Side-chain swaps in a minibinder against L-dopachrome isomerase

The target is L-dopachrome isomerase from Trichomonas vaginalis.

Target sequence: MPALVIKTNAKFTEEEKSKATEELGNIVSKVLGKPISYVMVTLEDGVAVRFGGSDEKAAFMSLMSIGGLNRAVNKRASAALTKWFTDHGFQGDRIYIVFNPKSAEDWGFNGDTFA

Starting binder sequence: DDEELEDLESIDEFIRLLRDDDDYDAAYDLLYELLKENNAGNDGSKDIRTFAAFFEAIDDRDYDAAYELLVELIFDQ

Structure prediction before any mutation:
């Protein structure tokens, strides 16, 4: 029950988006120990981003999860997610990742909540 | 029987890594492989609520509940 939301001023082709969302989903599944079938990744590219007064390439990510987010896991997730982006032309110091633990009652699925 | 015993030993080790060592990296690597090898979570959304309860139990440090839920996820597929 994790969701990774990505916003960036970079642009990806449709083929690149398909590969990126697949690979980032696999990273989330591995670092959280959660089945890939429960992982959602969304990528919004070509949006306006200014960071540190610059509109150079940058990315913002939010990782939401029911359980599994803590100090140690968040550090490992940050390293793995950042590495994917730096392997794809981003600078690591222009990437923000926010970790948002959620309770089951705050997560809707299939017309209900997980509570 | 040997396969069941190996899985039970893996579940015990998963709990020990969290409870005694606070080693989430090792625990979640083991969990990932254990779930993958048993095809846990490949049933669409059938087990998704049990998975949510399991991860909440870990967050609550309720390792008795986490153990029982993981056993269910591995053996009651």

Every structure and binding effect described here is computed, and none is measured.

1. The first mutant combines Y24N, G41Y, S45Y and D59L, and predicted binding is sharply reduced. In the starting binder, Tyr24 rests on target Asn70 and Val73, loop residues Gly41 and Ser45 meet target Ser37 and Phe109, and Asp59 hydrogen-bonds to the backbone of target Gly68. The mutant cannot be placed reliably, so the responsible swap is unknown. The starting design remains the baseline.

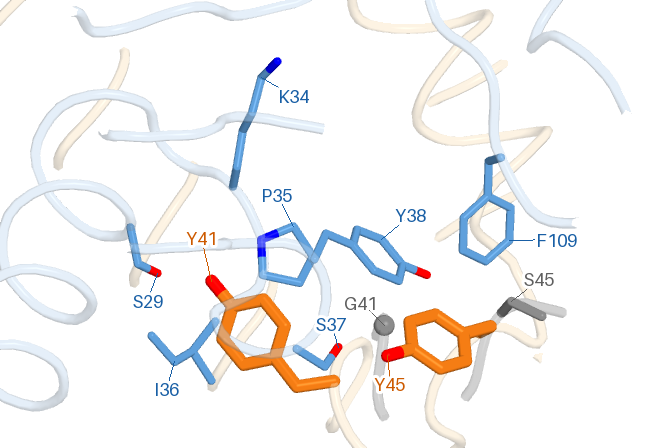
G41Y and S45Y near target Ser37, Tyr38 and Phe109, with old side chains gray, new ones orange and target residues blue. The close-ups each come from a single predicted structure, whose polar contacts are dashed; the text goes by what most predictions agree on, which may be fewer bonds.

2. D25V, in helix 2, is predicted to be beneficial. Aspartate forms a salt bridge with target Arg76, whereas valine lies against both that arginine and target Ala72. Nonpolar packing seems to be worth more here than an ion pair, perhaps because binder Asp29 already pairs with the same arginine. This mutant becomes the baseline.

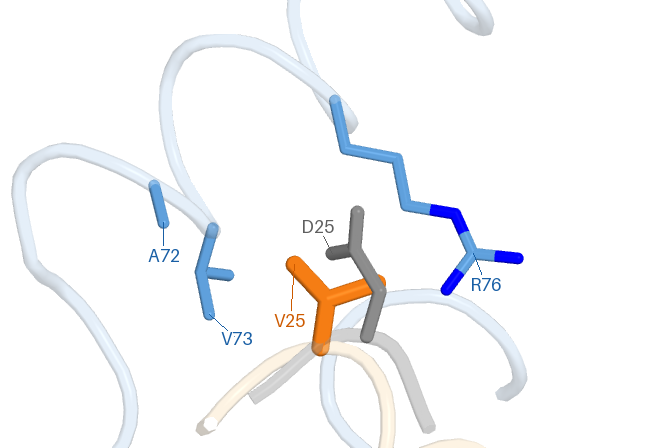
D25V beside target Ala72, Val73 and Arg76.

3. With V25R, Y32R, N42Q and F55W, predicted binding is essentially unchanged. Binder Arg25 brings a positive charge close to target Arg76, while binder Arg32 hydrogen-bonds to target Ser29 and the tryptophan extends to target Gly68. Repulsion and new contacts may cancel out. None of these swaps is kept.

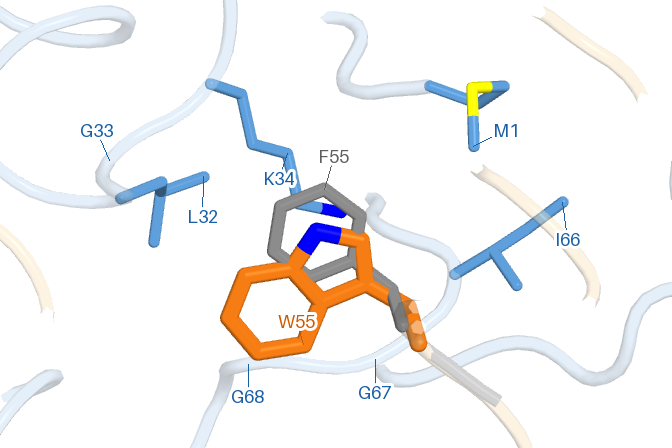
F55W among target Lys34, Gly67 and Gly68.

4. F55Y, in helix 3, improves predicted binding. The ring stays against target Lys34, trades target Gly67 for Met1, and gains a hydrogen bond to the backbone of target Gly33. The added hydroxyl probably supplies a polar anchor while preserving aromatic packing. Tyr55 joins the baseline.

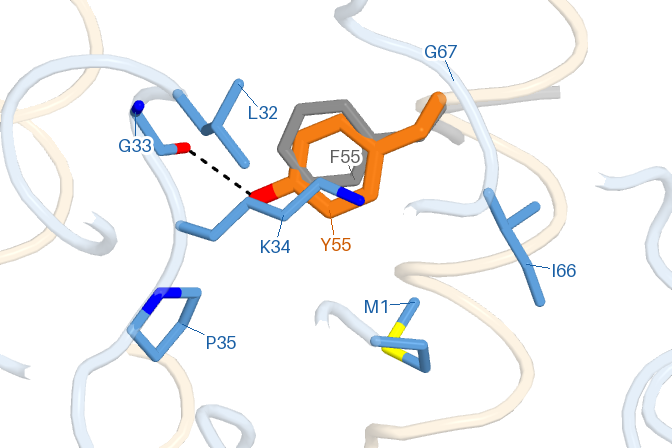
F55Y with target Met1, Gly33 and Lys34.

5. Together, D29W, D47W, R49K and E56D are predicted to be strongly deleterious. Binder Trp29 gives up the salt bridge to target Arg76. Binder Asp56, one carbon shorter than glutamate, hardly reaches target Ile66 and Ala104 and loses the hydrogen bond to the latter's backbone. These losses may outweigh the new salt bridge from binder Lys49 to target Asp112, and the baseline stands.

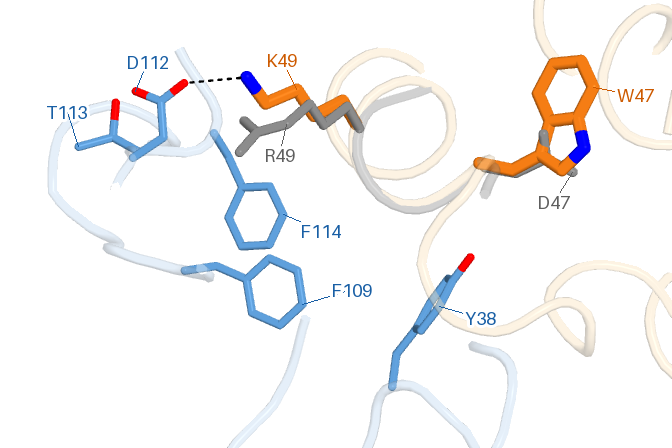
R49K and D47W near target Tyr38, Asp112 and Phe114.

6. L31N greatly reduces predicted binding. The leucine, in helix 2, covers target Gly33, which asparagine only grazes. Glycine leaves the backbone accessible to a nonpolar neighbor, and a small polar amide is probably a poor substitute in that role. The binder keeps Leu31.

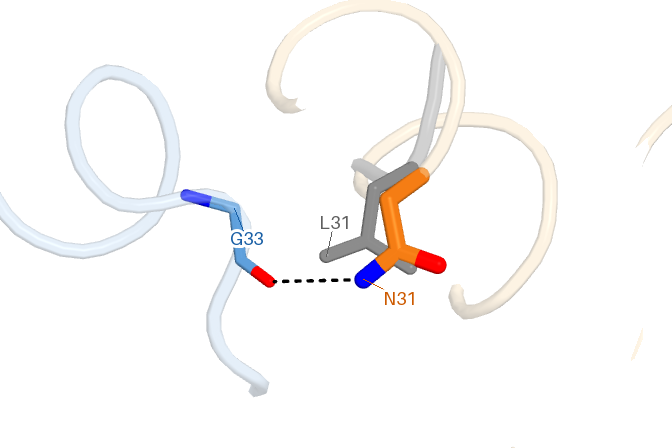
L31N opposite target Gly33.

7. Predicted binding is improved by Y28A, L35F, I48A and V71E. Binder Ala28 gives up tyrosine's packing against target Leu32, Gly68 and Val73, and binder Ala48 retains only target Tyr38 and Phe114. The new phenylalanine takes over from leucine on target Pro35, while the glutamate in helix 4 makes no lasting contact. Elsewhere, binder Ala52 now reaches target Ile66, and binder Tyr55 moves from target Met1 to Gly67. Smaller side chains may let the helices settle differently, though no single swap can be credited. All four enter the baseline.

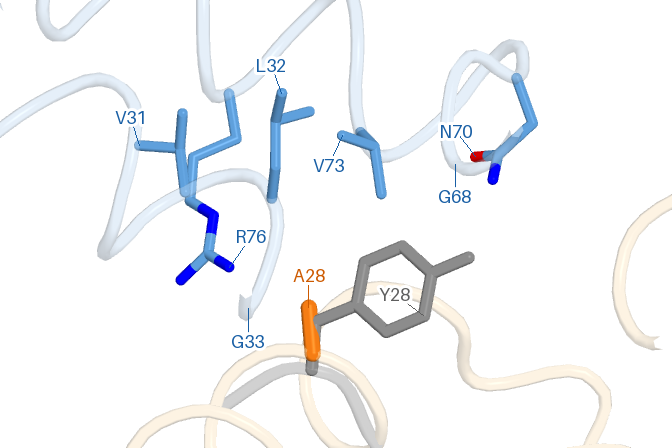
Y28A facing target Leu32, Gly68 and Val73.

8. The mutant carrying D29E, A40P, F51L and E56D has much reduced predicted binding. Binder Glu29 keeps its charge but loses the salt bridge to target Arg76, suggesting that length matters too. Binder Asp56 again falls short of target Ile66 and Ala104, and binder Gly41 loses its hydrogen bond to target Ser37. Added packing by the proline and leucine apparently cannot compensate, and the set is dropped.

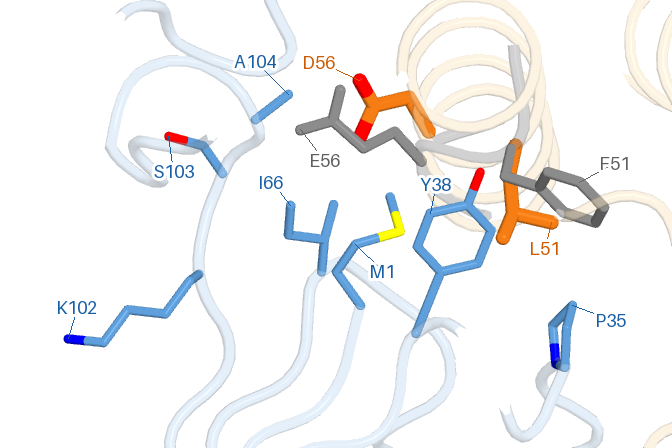
F51L and E56D with target Pro35, Tyr38, Ile66 and Ala104.

9. A52F is predicted to be highly deleterious. Alanine touches target Ile66 alone, and phenylalanine adds target Met1 and Phe114. Further along helix 3, however, binder Glu56 loses its packing on target Ile66 and its hydrogen bond to target Ala104, and binder Asp59 slips off target Gly67. The large ring may wedge the helix away, so the binder retains Ala52.

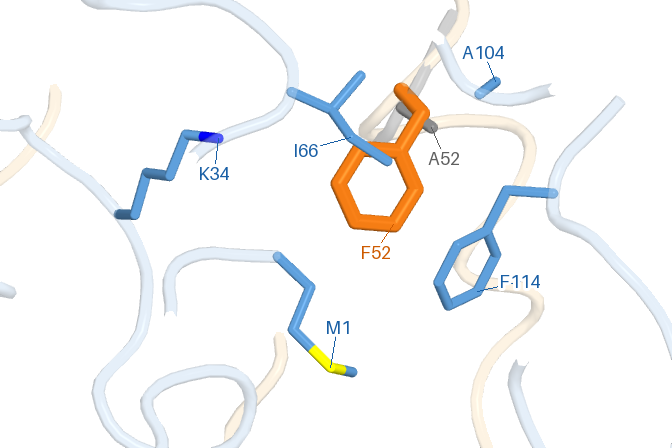
A52F among target Met1, Ile66 and Phe114.

10. A28Y, R49K, F51L and A53R reduce predicted binding. The restored tyrosine regains target Leu32, Gly68 and Val73, the lysine and leucine preserve their predecessors' contacts, and the new arginine finds no steady partner. The contacts do not explain the decline. The baseline stays as it is.

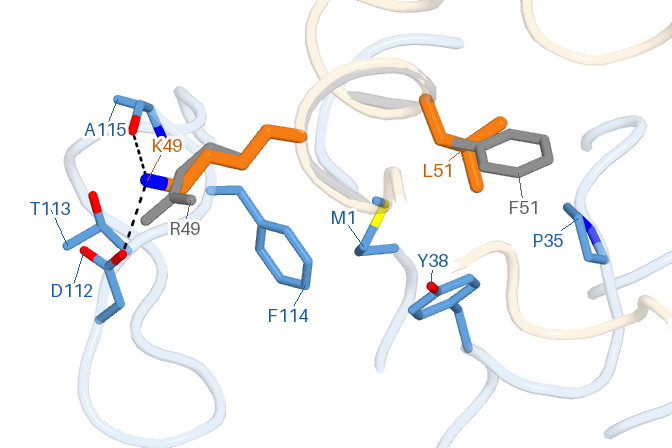
R49K and F51L near target Pro35, Tyr38, Asp112 and Phe114.

11. S45V is predicted to be neutral. Serine in this binder loop has no stable partner, while valine leans on target Phe109. A small contact from a possibly mobile loop may be worth little, and the swap is not carried forward.

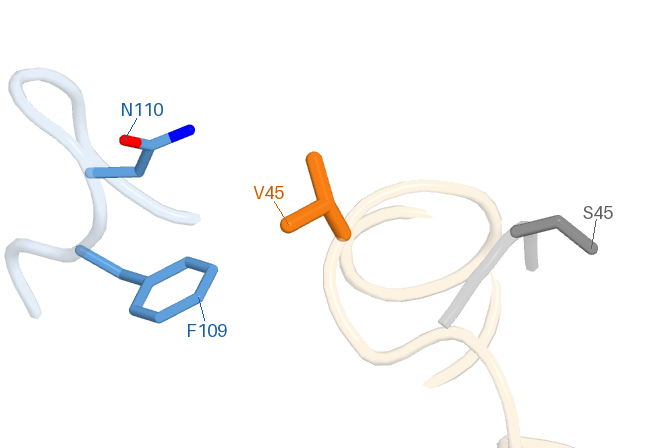
S45V near target Phe109 and Asn110, with the old binder laid onto the new pose.

12. G44I leaves predicted binding about the same. Isoleucine reaches from the loop to target Tyr38 and Phe109, where glycine has no lasting contact, but binder Ala48 loses its hold on that tyrosine. One contact may simply replace another. The baseline keeps Gly44.

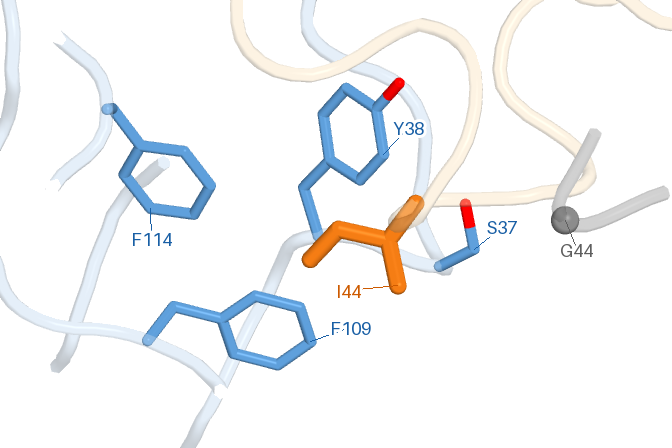
G44I by target Tyr38 and Phe109, with the old binder superimposed on the new pose.

13. With Y55F, predicted binding is sharply reduced. Phenylalanine still lies against target Lys34 and Gly67 and adds Gly68, but it cannot hydrogen-bond to the backbone of target Gly33. Binder Phe35 also loses contact with target Pro35. Since only a hydroxyl is removed, this supports the anchoring role inferred from mutant 4, and the tyrosine stays.

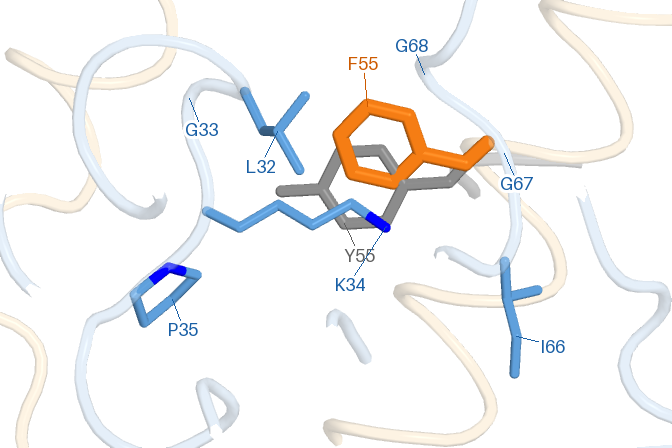
Y55F beside target Gly33, Lys34 and Gly67.

14. The combination of Y24K, G41L, R49Q and Y55H is predicted to be severely deleterious. No dependable bound arrangement emerges. In the baseline, Arg49 pairs with target Asp112, rests on target Phe114 and hydrogen-bonds to the backbone of target Ala115. Removing its charge while also replacing the anchoring tyrosine could be costly, but the other swaps may contribute. All are discarded.

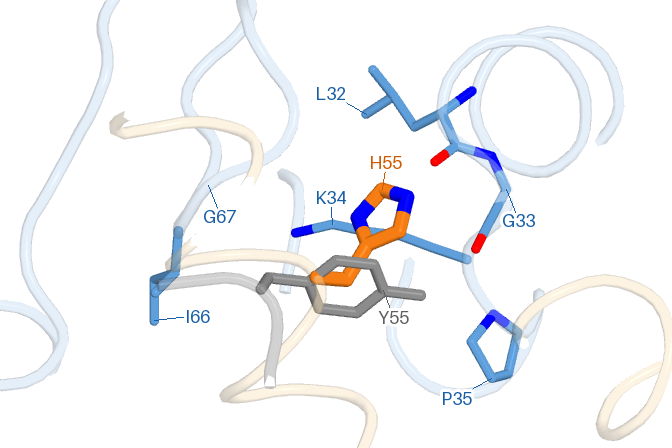
Y55H near target Gly33, Lys34 and Gly67, with the mutant laid onto the earlier design's pose.

15. Predicted binding is greatly reduced by A28L, N42L, K46M and R49F. Binder Phe49 keeps the contact with target Phe114 but loses arginine's polar links to target Asp112 and Ala115, a plausible cause. Binder Leu28 adds packing on target Leu32 and Val73, and the two loop positions still only brush the surface. The baseline holds.

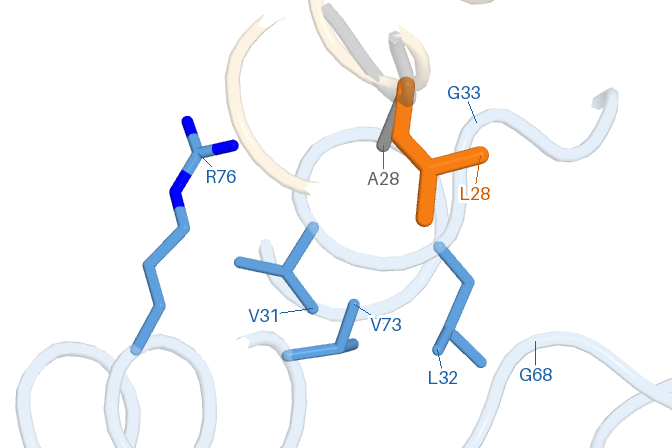
A28L facing target Leu32 and Val73.

16. V25I, L31P, Y32Q and R49N are together predicted to be strongly deleterious. The mutant has no reliable placement, so any explanation is tentative. Proline probably distorts helix 2 where it covers target Gly33, glutamine removes a ring from target Ser29 and Lys30, and asparagine cannot form a salt bridge with target Asp112. None is retained.

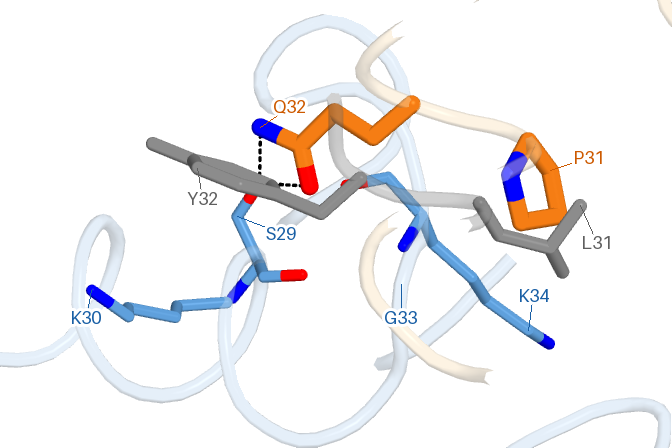
Y32Q and L31P with target Ser29, Lys30 and Gly33.

17. L31N, now on the baseline from mutant 7, again reduces predicted binding greatly. Without leucine against target Gly33, the binder this time cannot be positioned with confidence. The same loss in two backgrounds suggests a need for leucine's nonpolar surface, its helix-forming tendency, or both. The leucine remains.

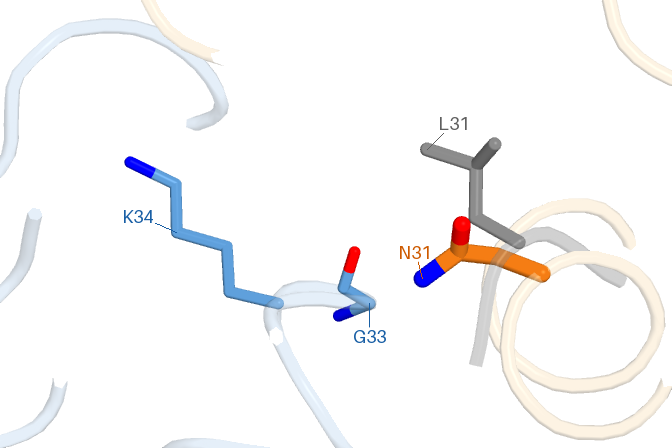
L31N near target Gly33 and Lys34, with the mutant superimposed on the earlier design's pose.

18. A52V is predicted to be neutral. Like phenylalanine, valine adds target Met1 and Phe114 while costing binder Glu56 its packing on target Ile66 and its hydrogen bond to target Ala104. Here, though, binder Asp59 keeps its contacts, and binder Gly44 and Arg49 gain hydrogen bonds to target Tyr38 and Phe114, respectively. The interface seems able to absorb modest extra bulk, but the swap is not kept.

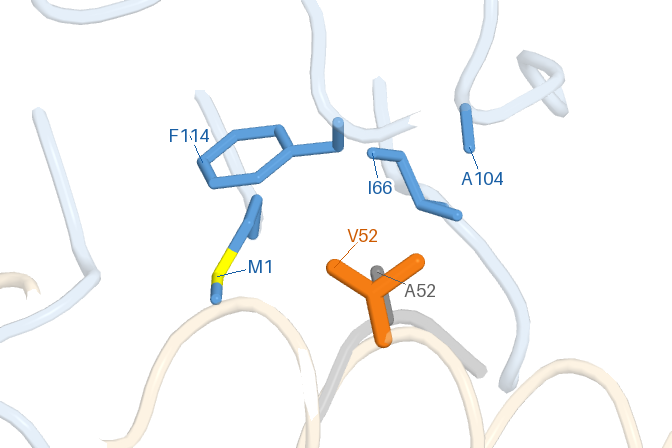
A52V among target Met1, Ile66, Ala104 and Phe114.

The best design overall is mutant 7, which carries D25V, Y28A, L35F, I48A, F55Y and V71E. Its predicted binding is greatly improved over the start, and its interface is modelled with confidence.

Final binder sequence: DDEELEDLESIDEFIRLLRDDDDYVAAADLLYELFKENNAGNDGSKDARTFAAFYEAIDDRDYDAAYELLEELIFDQ

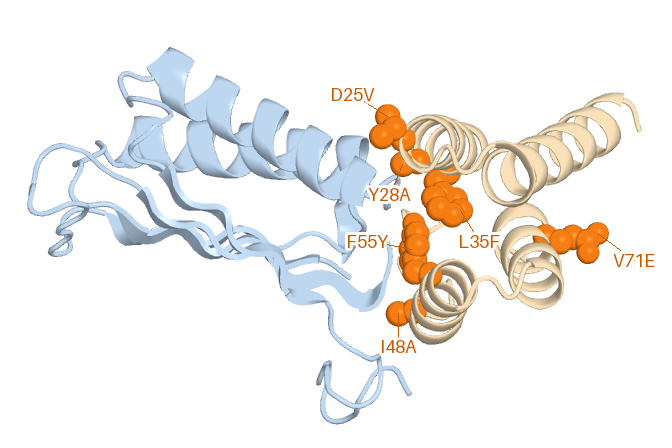
The whole final complex, with the target pale blue, the binder pale orange and side chains that differ from the start as orange spheres.

The predictions favor a binder whose helices 2 and 3 fit closely around target Gly33. Single swaps give the clearest guidance: tyrosine at binder position 55 to hydrogen-bond to that glycine's backbone, leucine at 31 to cover it, valine at 25 against target Ala72 and Arg76, and a small residue at 52 facing target Ile66.

Grouped swaps give less certain support for binder Asp29 opposite target Arg76, a positive side chain at binder position 49 opposite target Asp112, and binder Glu56 reaching the backbone of target Ala104. They also suggest that alanine suffices at binder positions 28 and 48, alongside phenylalanine at 35.

The predictions argue against asparagine at binder position 31, a large ring at 52 and removal of the hydroxyl at 55. Extra nonpolar contacts from loop positions 44 and 45 bring no computed gain, so a side chain's fit appears to matter more than how much of the target it touches.